The target is a DUF4399 domain-containing protein from Nitrospirota.

Target sequence: MHVMGRIGFMGLGIALSGALAGAPVFAEDKSADKPPIEDGSKIMITSPKDGEEVDDSFELKYELTKGSQATHAHVYVDGQYQKGFSGELKGLSKGDHRITVKGATKDHDLVTAAHTITVEVE

Starting antibody Fv, with each chain numbered sequentially: VH: EVQLVESGGGLVQPGGSLRLSCAASGFPVYKYAMHWVRQAPGKGLEWVASIDLFASLIYYADSVKGRFTISADTSKNTAYLQMNSLRAEDTAVYYCARGGEGYSSAHGYHFEYWGQGTLVTVSS VL: DIQMTQSPSSLSASVGDRVTITCRASQDIRYYLAWYQQKPGKAPKLLIYSTDKLQSGVPSRFSGSRSGTDFTLTISSLQPEDFATYYCQQSDSNGSMWTFGQGTKVEIK

Backbone model:
């Protein structure tokens, strides 16, 4: 959702790679082909902040509080699964982009826990 | 083939309630933003509410906040609009719409597929 | 709240005419604007999104453009099936509202 206002705030400088926190998987878009599982997990994107202006390459950090089934997270930009995500998003065109981090089970099924921010790429 | 079928419209008195349904086929509601847009008789279009289950986002127009609740049931592949405390100015055809591909701020939130609409009349 | 002002409210034109419809946003919405066509008794149909991107299946005689906060829908050669009401819609993330213009009715002369 790009209804969030622009916030001219750069990241905090403490970088926790999302790939290291949510271990990259080679699960394809097929994980989004099933209804998500409600498992009590929670996701919080910690950097960038919602509405932040960013470069076309930036680090994405998030925290997964595991519920009963989630083991890691999947990252989506504008609805596109970021296969092989290793902590940095690159090559985004100028303008607003939606970044969603969504919890996943060991079998790569999605859980309902998600957090979405909008960033403005310069 | 993407199809959206609204139901649940009808005649209701001020202060009453209705629940609109939007049965979706050809896509799963848990992967796409779903929207309600209304059109009063002889008037233009007004966005009402949106839900994106995938992204965990819900939004309401100011005119309906606190009175309307949007929701979706993935097992029935159906979105809903619960309308409470109805007023004469809520009289309209209510359309269900699906967002476009890639819920991207780069493309904006436009309404790619629309249902046929269901009429809600609020009259004493 | 972002207001969208369409002009004209209505226009009369003949088949083959070039038609332009303008939509002005009350604040900067960048390229986040869509155009819809609606015929009486029918749901709207998406024509253009992101200012100038043509929806699949829409004839190439439809085009969109932007100058600042002014957006234009152009029909290069009006066809009989193009007589309808047209709406612009802002889709910017700067608010939680996706507001529409009040509409422009295109009628046969």
């Amino acid at each position: 959702m790009h209804v969030m206002g622009r916030i001219g705030f750069m990241g905090l400088g403490i970088a926790l790679s999302g790939a290291l926190a949510g271990a990259p998987v080679f699960a394809e878009d097929k994980s989004a082909d099933k209804p998500p599982i409600e498992d009590g997990s929670k996701i919080m994107i910690t950097s960038p902040k919602d509405g932040e202006e960013v470069d076309d390459s930036f680090e994405l950090k998030y925290e997964l509080t595991k519920g009963s089934q989630a083991t890691h997270a999947h990252v989506y930009v504008d609805g596109q699964y970021q296969k092989g995500f290793s902590g940095e998003l690159k090559g985004l065109s100028k303008g607003d982009h939606r970044i969603t981090v969504k919890g996943a089970t060991k079998d790569h099924d999605l859980v309902t826990a998600a957090h979405t921010i909008t960033v403005e790429v310069e | 083939e993407v199809q959206l079928v609204e139901s649940g419209g009808g005649l209701v008195q001020p202060g009453g309630s209705l629940r609109l349904s939007c049965a979706a086929s050809g896509f799963p509601v848990y992967k796409y933003a779903m929207h309600w847009v209304r059109q009063a008789p002889g008037k233009g279009l007004e966005w009402v509410a949106s839900i994106d289950l995938f992204a965990s986002l819900i939004y309401y127009a100011d005119s309906v906040k606190g009175r309307f609740t949007i929701s979706a049931d993935t097992s029935k592949n159906t979105a809903y609009l619960q309308m409470n405390s109805l007023r004469a100015e809520d009289t309209a055809v209510y359309y269900c719409a699906r967002g476009g591909e890639g819920y991207s701020s780069a493309h904006g939130y436009h309404f790619e597929y629309w249902g046929q609409g269901t009429l809600v009349t609020v009259s004493s | 709240d972002i207001q969208m002002t369409q002009s004209p409210s209505s226009l009369s034109a003949s088949v083959g005419d070039r038609v332009t419809i303008t939509c002005r946003a009350s604040q900067d919405i960048r390229y986040y604007l869509a155009w819809y066509q609606q015929k009486p008794g029918k749901a709207p149909k998406l024509l253009i999104y992101s200012t100038d991107k043509l929806q699949s299946g829409v004839p190439s005689r439809f085009s969109g453009s932007r100058s600042g906060t002014d957006f234009t829908l152009t029909i290069s050669s009006l066809q009989p099936e193009d007589f309808a009401t047209y709406y612009c819609q802002q889709s910017d993330s700067n608010g939680s509202m996706w507001t529409f213009g009040q509409g422009t009715k295109v009628e046969i002369k």

All structures here are computed, and every verdict on whether a mutation strengthens, weakens or maintains binding is a prediction rather than a measurement.

## Design 1: heavy Y109H

Heavy Y109H, in CDR-H3, is predicted to be about neutral. The tyrosine hydrogen-bonds to target R98 and packs against it. With histidine, the pose shifts and the packing goes, but the hydrogen bond survives, so the larger ring seems dispensable. The starting design remains the incumbent.

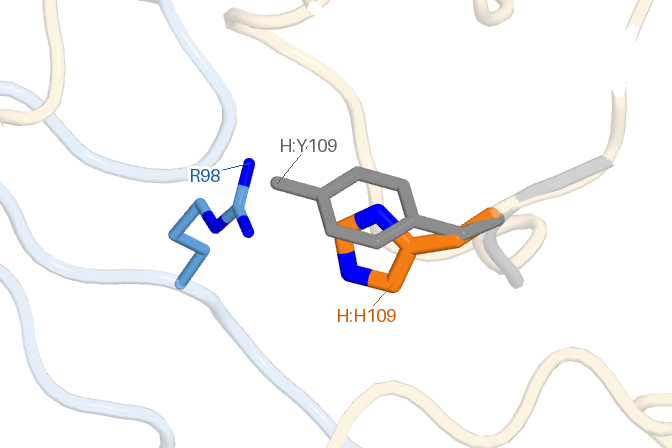
Heavy Y109H beside target R98, with the old binder laid onto the new pose, the old side chain in gray, the new one in orange and target residues in blue. Here and below, any dashes link polar atoms that lie close in one sampled model; the discussion ignores those that don't recur across predictions.

## Design 2: heavy K31V

For heavy K31V in CDR-H1, the predicted effect is strongly negative. The lysine forms a salt bridge with D33 in a target helix, whereas valine makes no lasting contact and the antibody changes position. A short, uncharged side chain cannot pair with that carboxylate, which probably explains the loss. Heavy K31 stays.

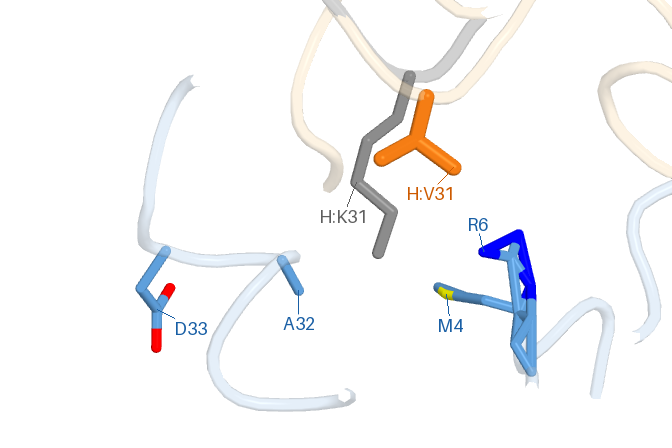
Heavy K31V with target M4, R6, A32 and D33.

## Design 3: heavy F54Y with light D92L, N94E and S96D

This design combines heavy F54Y in CDR-H2 with light D92L, N94E and S96D in CDR-L3, and is far inferior by the score. In the incumbent, heavy F54 rests against target Y76, T100 and K102, and its backbone hydrogen-bonds to K102. Light D92 lies near the like-charged target D96, while light N94 and S96 make no consistent contact.

Removing that acid looks sensible, but the design adds other acids to the same loop. No reliable pose emerges, and this result cannot single out a cause. The set is dropped.

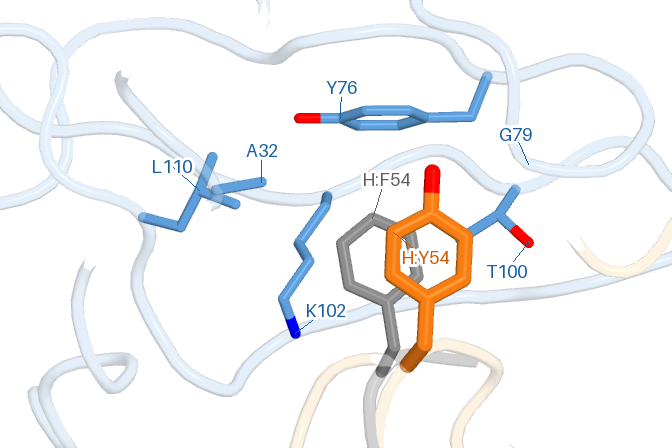
Heavy F54Y laid onto the earlier design's pose, with target A32, Y76, G79, T100, K102 and L110.

## Design 4: heavy Y103G

Heavy Y103G, in CDR-H3, is expected to help. The tyrosine only grazes target D78, G79 and R98. With glycine, the pose shifts and a backbone-to-backbone hydrogen bond forms with G79 in a target loop. Removing the side chain plausibly lets the main chains approach each other.

The change spreads across the interface. Heavy L57 now packs against target R98 and heavy Y59 hydrogen-bonds to it, while heavy Y109 stops packing there and light R30 loses its salt bridge to target D96. This design becomes the incumbent.

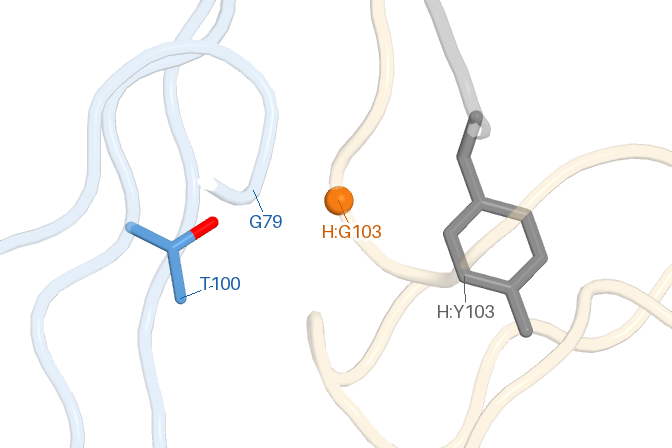
Heavy Y103G with target G79 and T100, the old binder laid onto the new pose.

## Design 5: heavy Y30R, L57P, G103D and A106R

Together, heavy Y30R, L57P, G103D and A106R are expected to hurt badly. Heavy Y30 had been lying against target K34, P35 and P36 and hydrogen-bonding to the backbone of D33 and K34. Heavy L57 packed against target R98 and T116, heavy G103 bonded to target G79, and heavy A106 only brushed R98.

The new complex is too uncertain to read. Losing the aromatic ring, constraining CDR-H2 with proline, replacing the glycine or putting arginine near target R98 could each contribute. None of these mutations is kept.

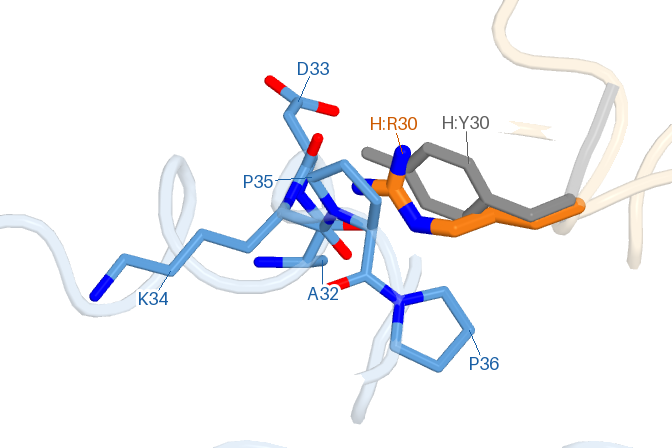
Heavy Y30R laid onto the earlier design's pose, with target A32, D33, K34, P35 and P36.

## Design 6: heavy G103S

The predicted effect of heavy G103S is negative. The backbone hydrogen bond to target G79 gives way to a glancing contact as the pose moves. Heavy Y109 regains its packing on target R98, but that does not compensate. Even a small side chain appears to interfere with the close approach, so glycine stays.

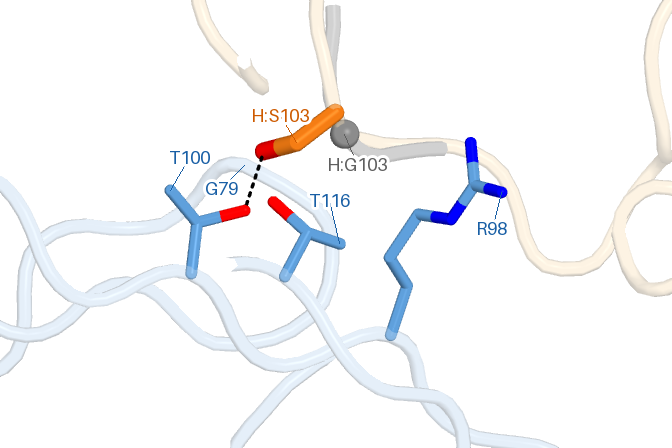
Heavy G103S with target G79, R98, T100 and T116.

## Design 7: heavy F54V, L57M, S105I and A106P

With heavy F54V, L57M, S105I and A106P, the design is much inferior to the incumbent by the score. The CDR-H2 mutations replace the ring against target Y76, T100 and K102 and the leucine against target R98 and T116. The CDR-H3 mutations affect residues with only marginal contacts around R98.

Valine offers much less surface than phenylalanine, and proline could reshape CDR-H3. Without a dependable pose or separate tests, these remain guesses. The incumbent stands.

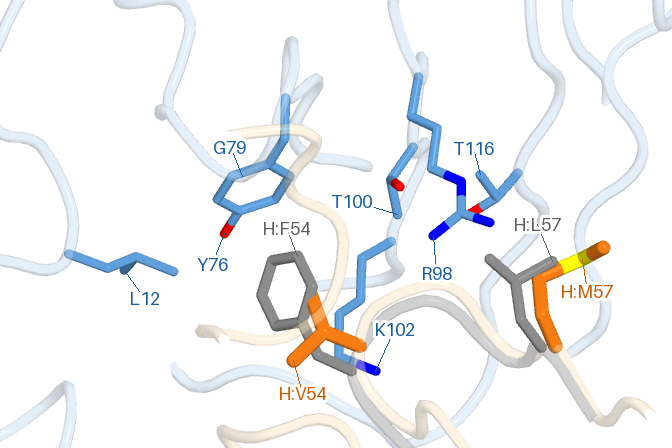
Heavy F54V and L57M laid onto the earlier design's pose, with target L12, Y76, G79, R98, T100, K102 and T116.

## Design 8: heavy S104T

Heavy S104T leaves the score essentially unchanged. Both serine and threonine hydrogen-bond to target R98 through their backbone, so the added methyl group seems to have little to gain or disturb. Serine is retained.

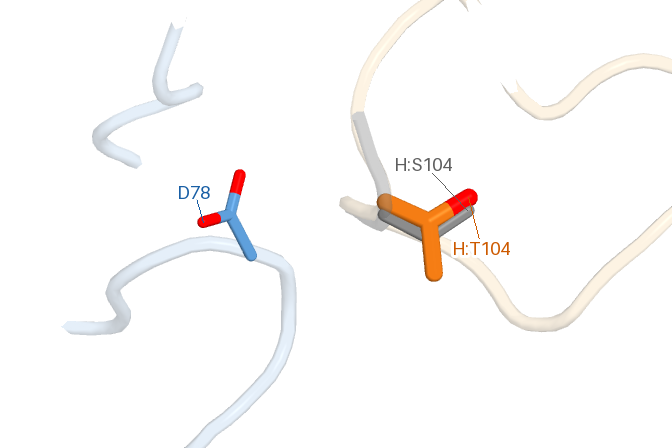
Heavy S104T beside target D78.

## Design 9: heavy A106I

Heavy A106I is expected neither to help nor to hurt. Alanine skims target R98, and isoleucine finds no stable contact. In this loop context, the extra hydrophobic surface apparently goes unused, and the incumbent keeps alanine.

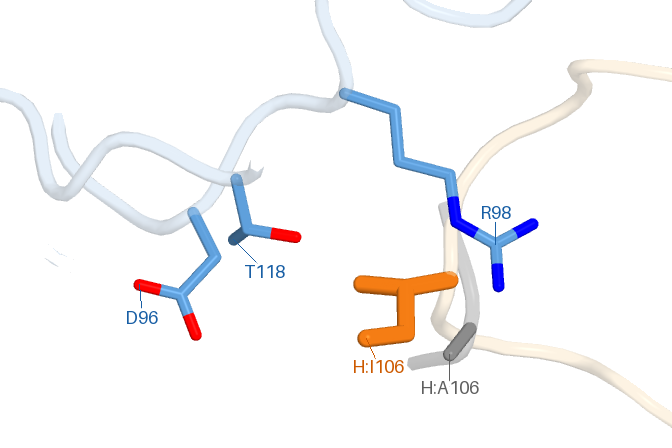
Heavy A106I with target D96, R98 and T118.

## Design 10: heavy G103Q

Heavy G103Q has a large negative predicted effect. The pose shifts, the backbone hydrogen bond to target G79 disappears, and glutamine makes only faint contact with target A32, Y76 and G79. Tyrosine, serine and glutamine all lack the bond that glycine makes, which suggests this spot favors having no side chain. The contacts do not explain why glutamine is especially costly. The mutation is discarded.

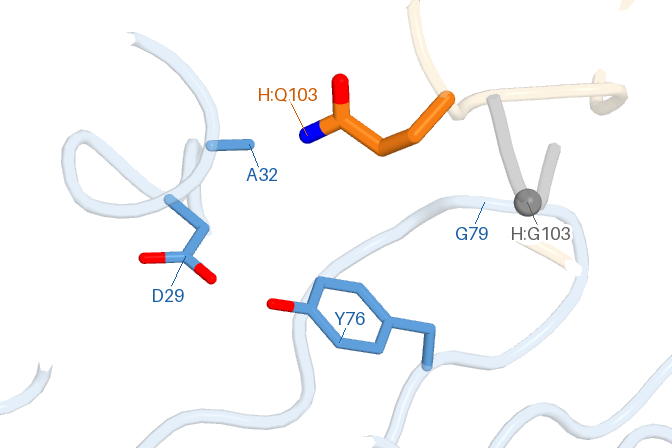
Heavy G103Q with target D29, A32, Y76 and G79, the old binder laid onto the new pose.

## Design 11: heavy F54Y

On its own, heavy F54Y is expected to hurt severely. Phenylalanine fits against target Y76, T100 and K102, but with tyrosine no trustworthy pose is found. The only addition is a hydroxyl, which may lack room or a hydrogen-bonding partner there. This mutation could therefore account for design 3, although that design had a different background and its light mutations remain untested alone. Phenylalanine stays.

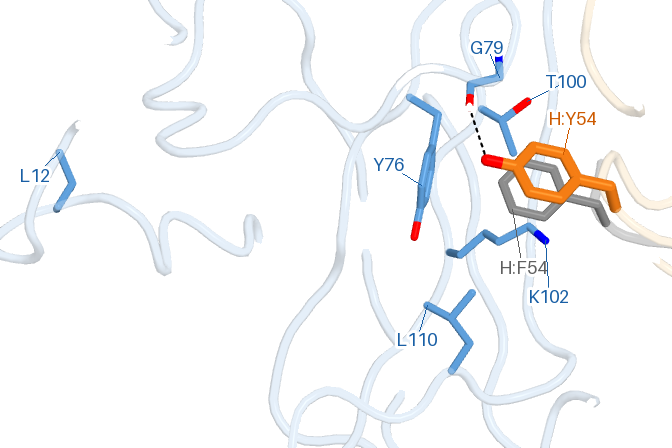
Heavy F54Y with target L12, Y76, G79, T100, K102 and L110.

## Design 12: heavy K31A, L57I, G103A and S105G

The predicted effect of heavy K31A, L57I, G103A and S105G is sharply negative. Heavy A31 cannot form the salt bridge with target D33, and heavy I57 keeps target T116 but loses R98. Heavy A103 merely brushes target D78 and G79, and heavy G105 gives up the serine's faint contacts.

In the shifted pose, heavy Y109 packs on target R98, while light N94 hydrogen-bonds to target D96 and packs on T118. These gains fall short. The losses at heavy 31 and 103 echo the single mutations, though their shares cannot be separated. The incumbent is unchanged.

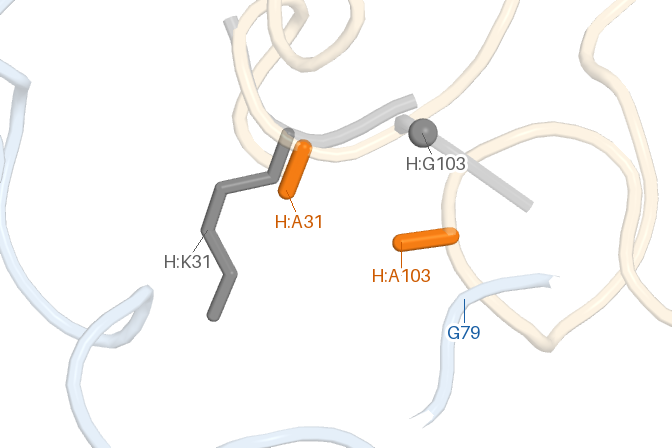
Heavy G103A and K31A with target G79, the old binder laid onto the new pose.

## Design 13: heavy Y30W

With heavy Y30W in CDR-H1, the design is superior by the score. Tryptophan gives up the tyrosine's hydrogen bonding to the backbone of target D33 and K34, but packs along D33, K34, P35 and P36. Proline rings and the hydrocarbon part of lysine suit a broad aromatic face, so better packing probably outweighs the lost polar contact. Light N94 also gains a hydrogen bond to target D96. This is the new incumbent.

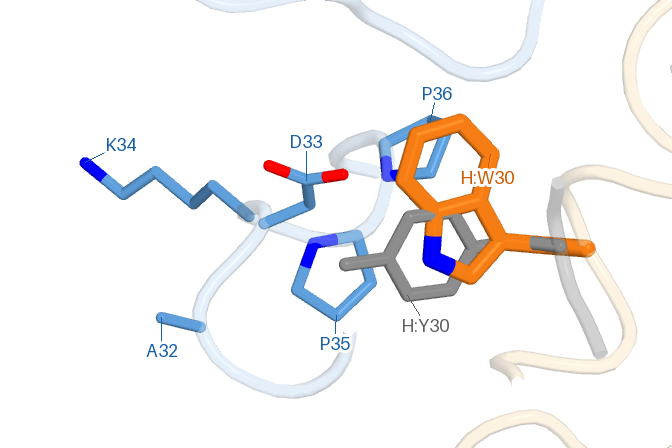
Heavy Y30W with target A32, D33, K34, P35 and P36.

## Design 14: heavy S104G, A106I and Y109N with light Y31L

Heavy S104G, A106I and Y109N, joined by light Y31L in CDR-L1, have a positive predicted effect. In the incumbent, heavy S104 only grazes target D78, G79 and R98, and heavy A106 has no consistent contact. Now heavy G104 hydrogen-bonds to R98 through its backbone, and heavy I106 packs against target D96 and R98. Heavy N109 abandons the tyrosine's hydrogen bond and packing with R98, while light 31 has no stable contact before or after.

Elsewhere, heavy W30 reaches target A32, heavy S105 packs on target D78, and light N94 loses its bond to target D96. Since heavy A106I was neutral alone in an earlier background, the added glycine may let the loop put isoleucine to use, but no single mutation can be credited. All four are carried forward.

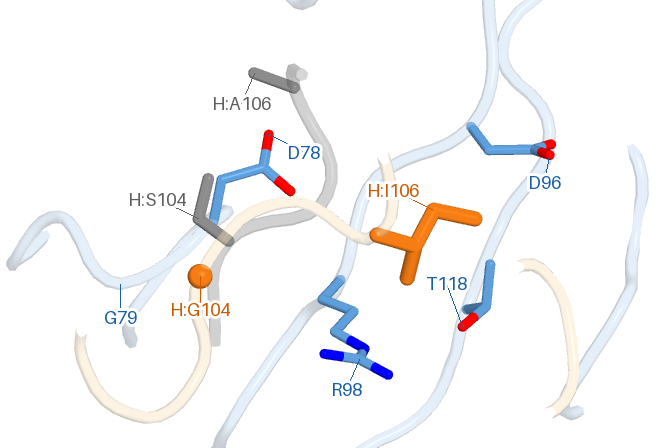
Heavy S104G and A106I with target D78, G79, D96, R98 and T118.

## The resulting antibody

Design 14 is the best overall, far superior to the start by the score and with a confidently predicted interface. It carries heavy Y30W, Y103G, S104G, A106I and Y109N, plus light Y31L.

Final sequence: VH: EVQLVESGGGLVQPGGSLRLSCAASGFPVWKYAMHWVRQAPGKGLEWVASIDLFASLIYYADSVKGRFTISADTSKNTAYLQMNSLRAEDTAVYYCARGGEGGGSIHGNHFEYWGQGTLVTVSS VL: DIQMTQSPSSLSASVGDRVTITCRASQDIRLYLAWYQQKPGKAPKLLIYSTDKLQSGVPSRFSGSRSGTDFTLTISSLQPEDFATYYCQQSDSNGSMWTFGQGTKVEIK

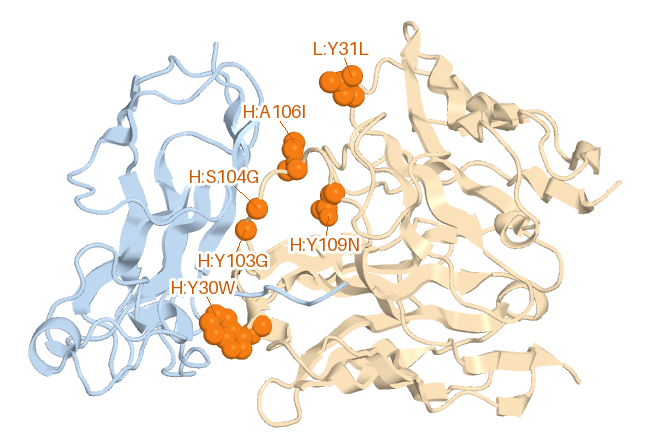
The whole final complex, with the target in pale blue, the binder in pale orange and the side chains that differ from the start as orange spheres.

## What this target wants

The predictions favor an interface carried by the heavy chain. In CDR-H1, they favor a broad aromatic at heavy 30 over target A32 and K34 to P36. They also favor lysine at heavy 31, which pairs with target D33 in earlier designs and bonds to the A32 backbone in the final one.

In CDR-H2, the preference is for phenylalanine at heavy 54 against target Y76 and K102. Heavy A55 and S56 sit at target T116 and A114, while heavy L57 packs on R98 and T116 and heavy Y59 hydrogen-bonds to R98. These supporting positions were not tested individually.

In CDR-H3, the predictions favor glycine at heavy 103 for backbone pairing with target G79. Glycine at heavy 104 and isoleucine at heavy 106 suit the surface around target D96 and R98 within the final combination, where tyrosine at heavy 109 is dispensable.

The changes to avoid, by these predictions, are a side chain at heavy 103, a hydroxyl on the heavy 54 ring and a short nonpolar residue at heavy 31.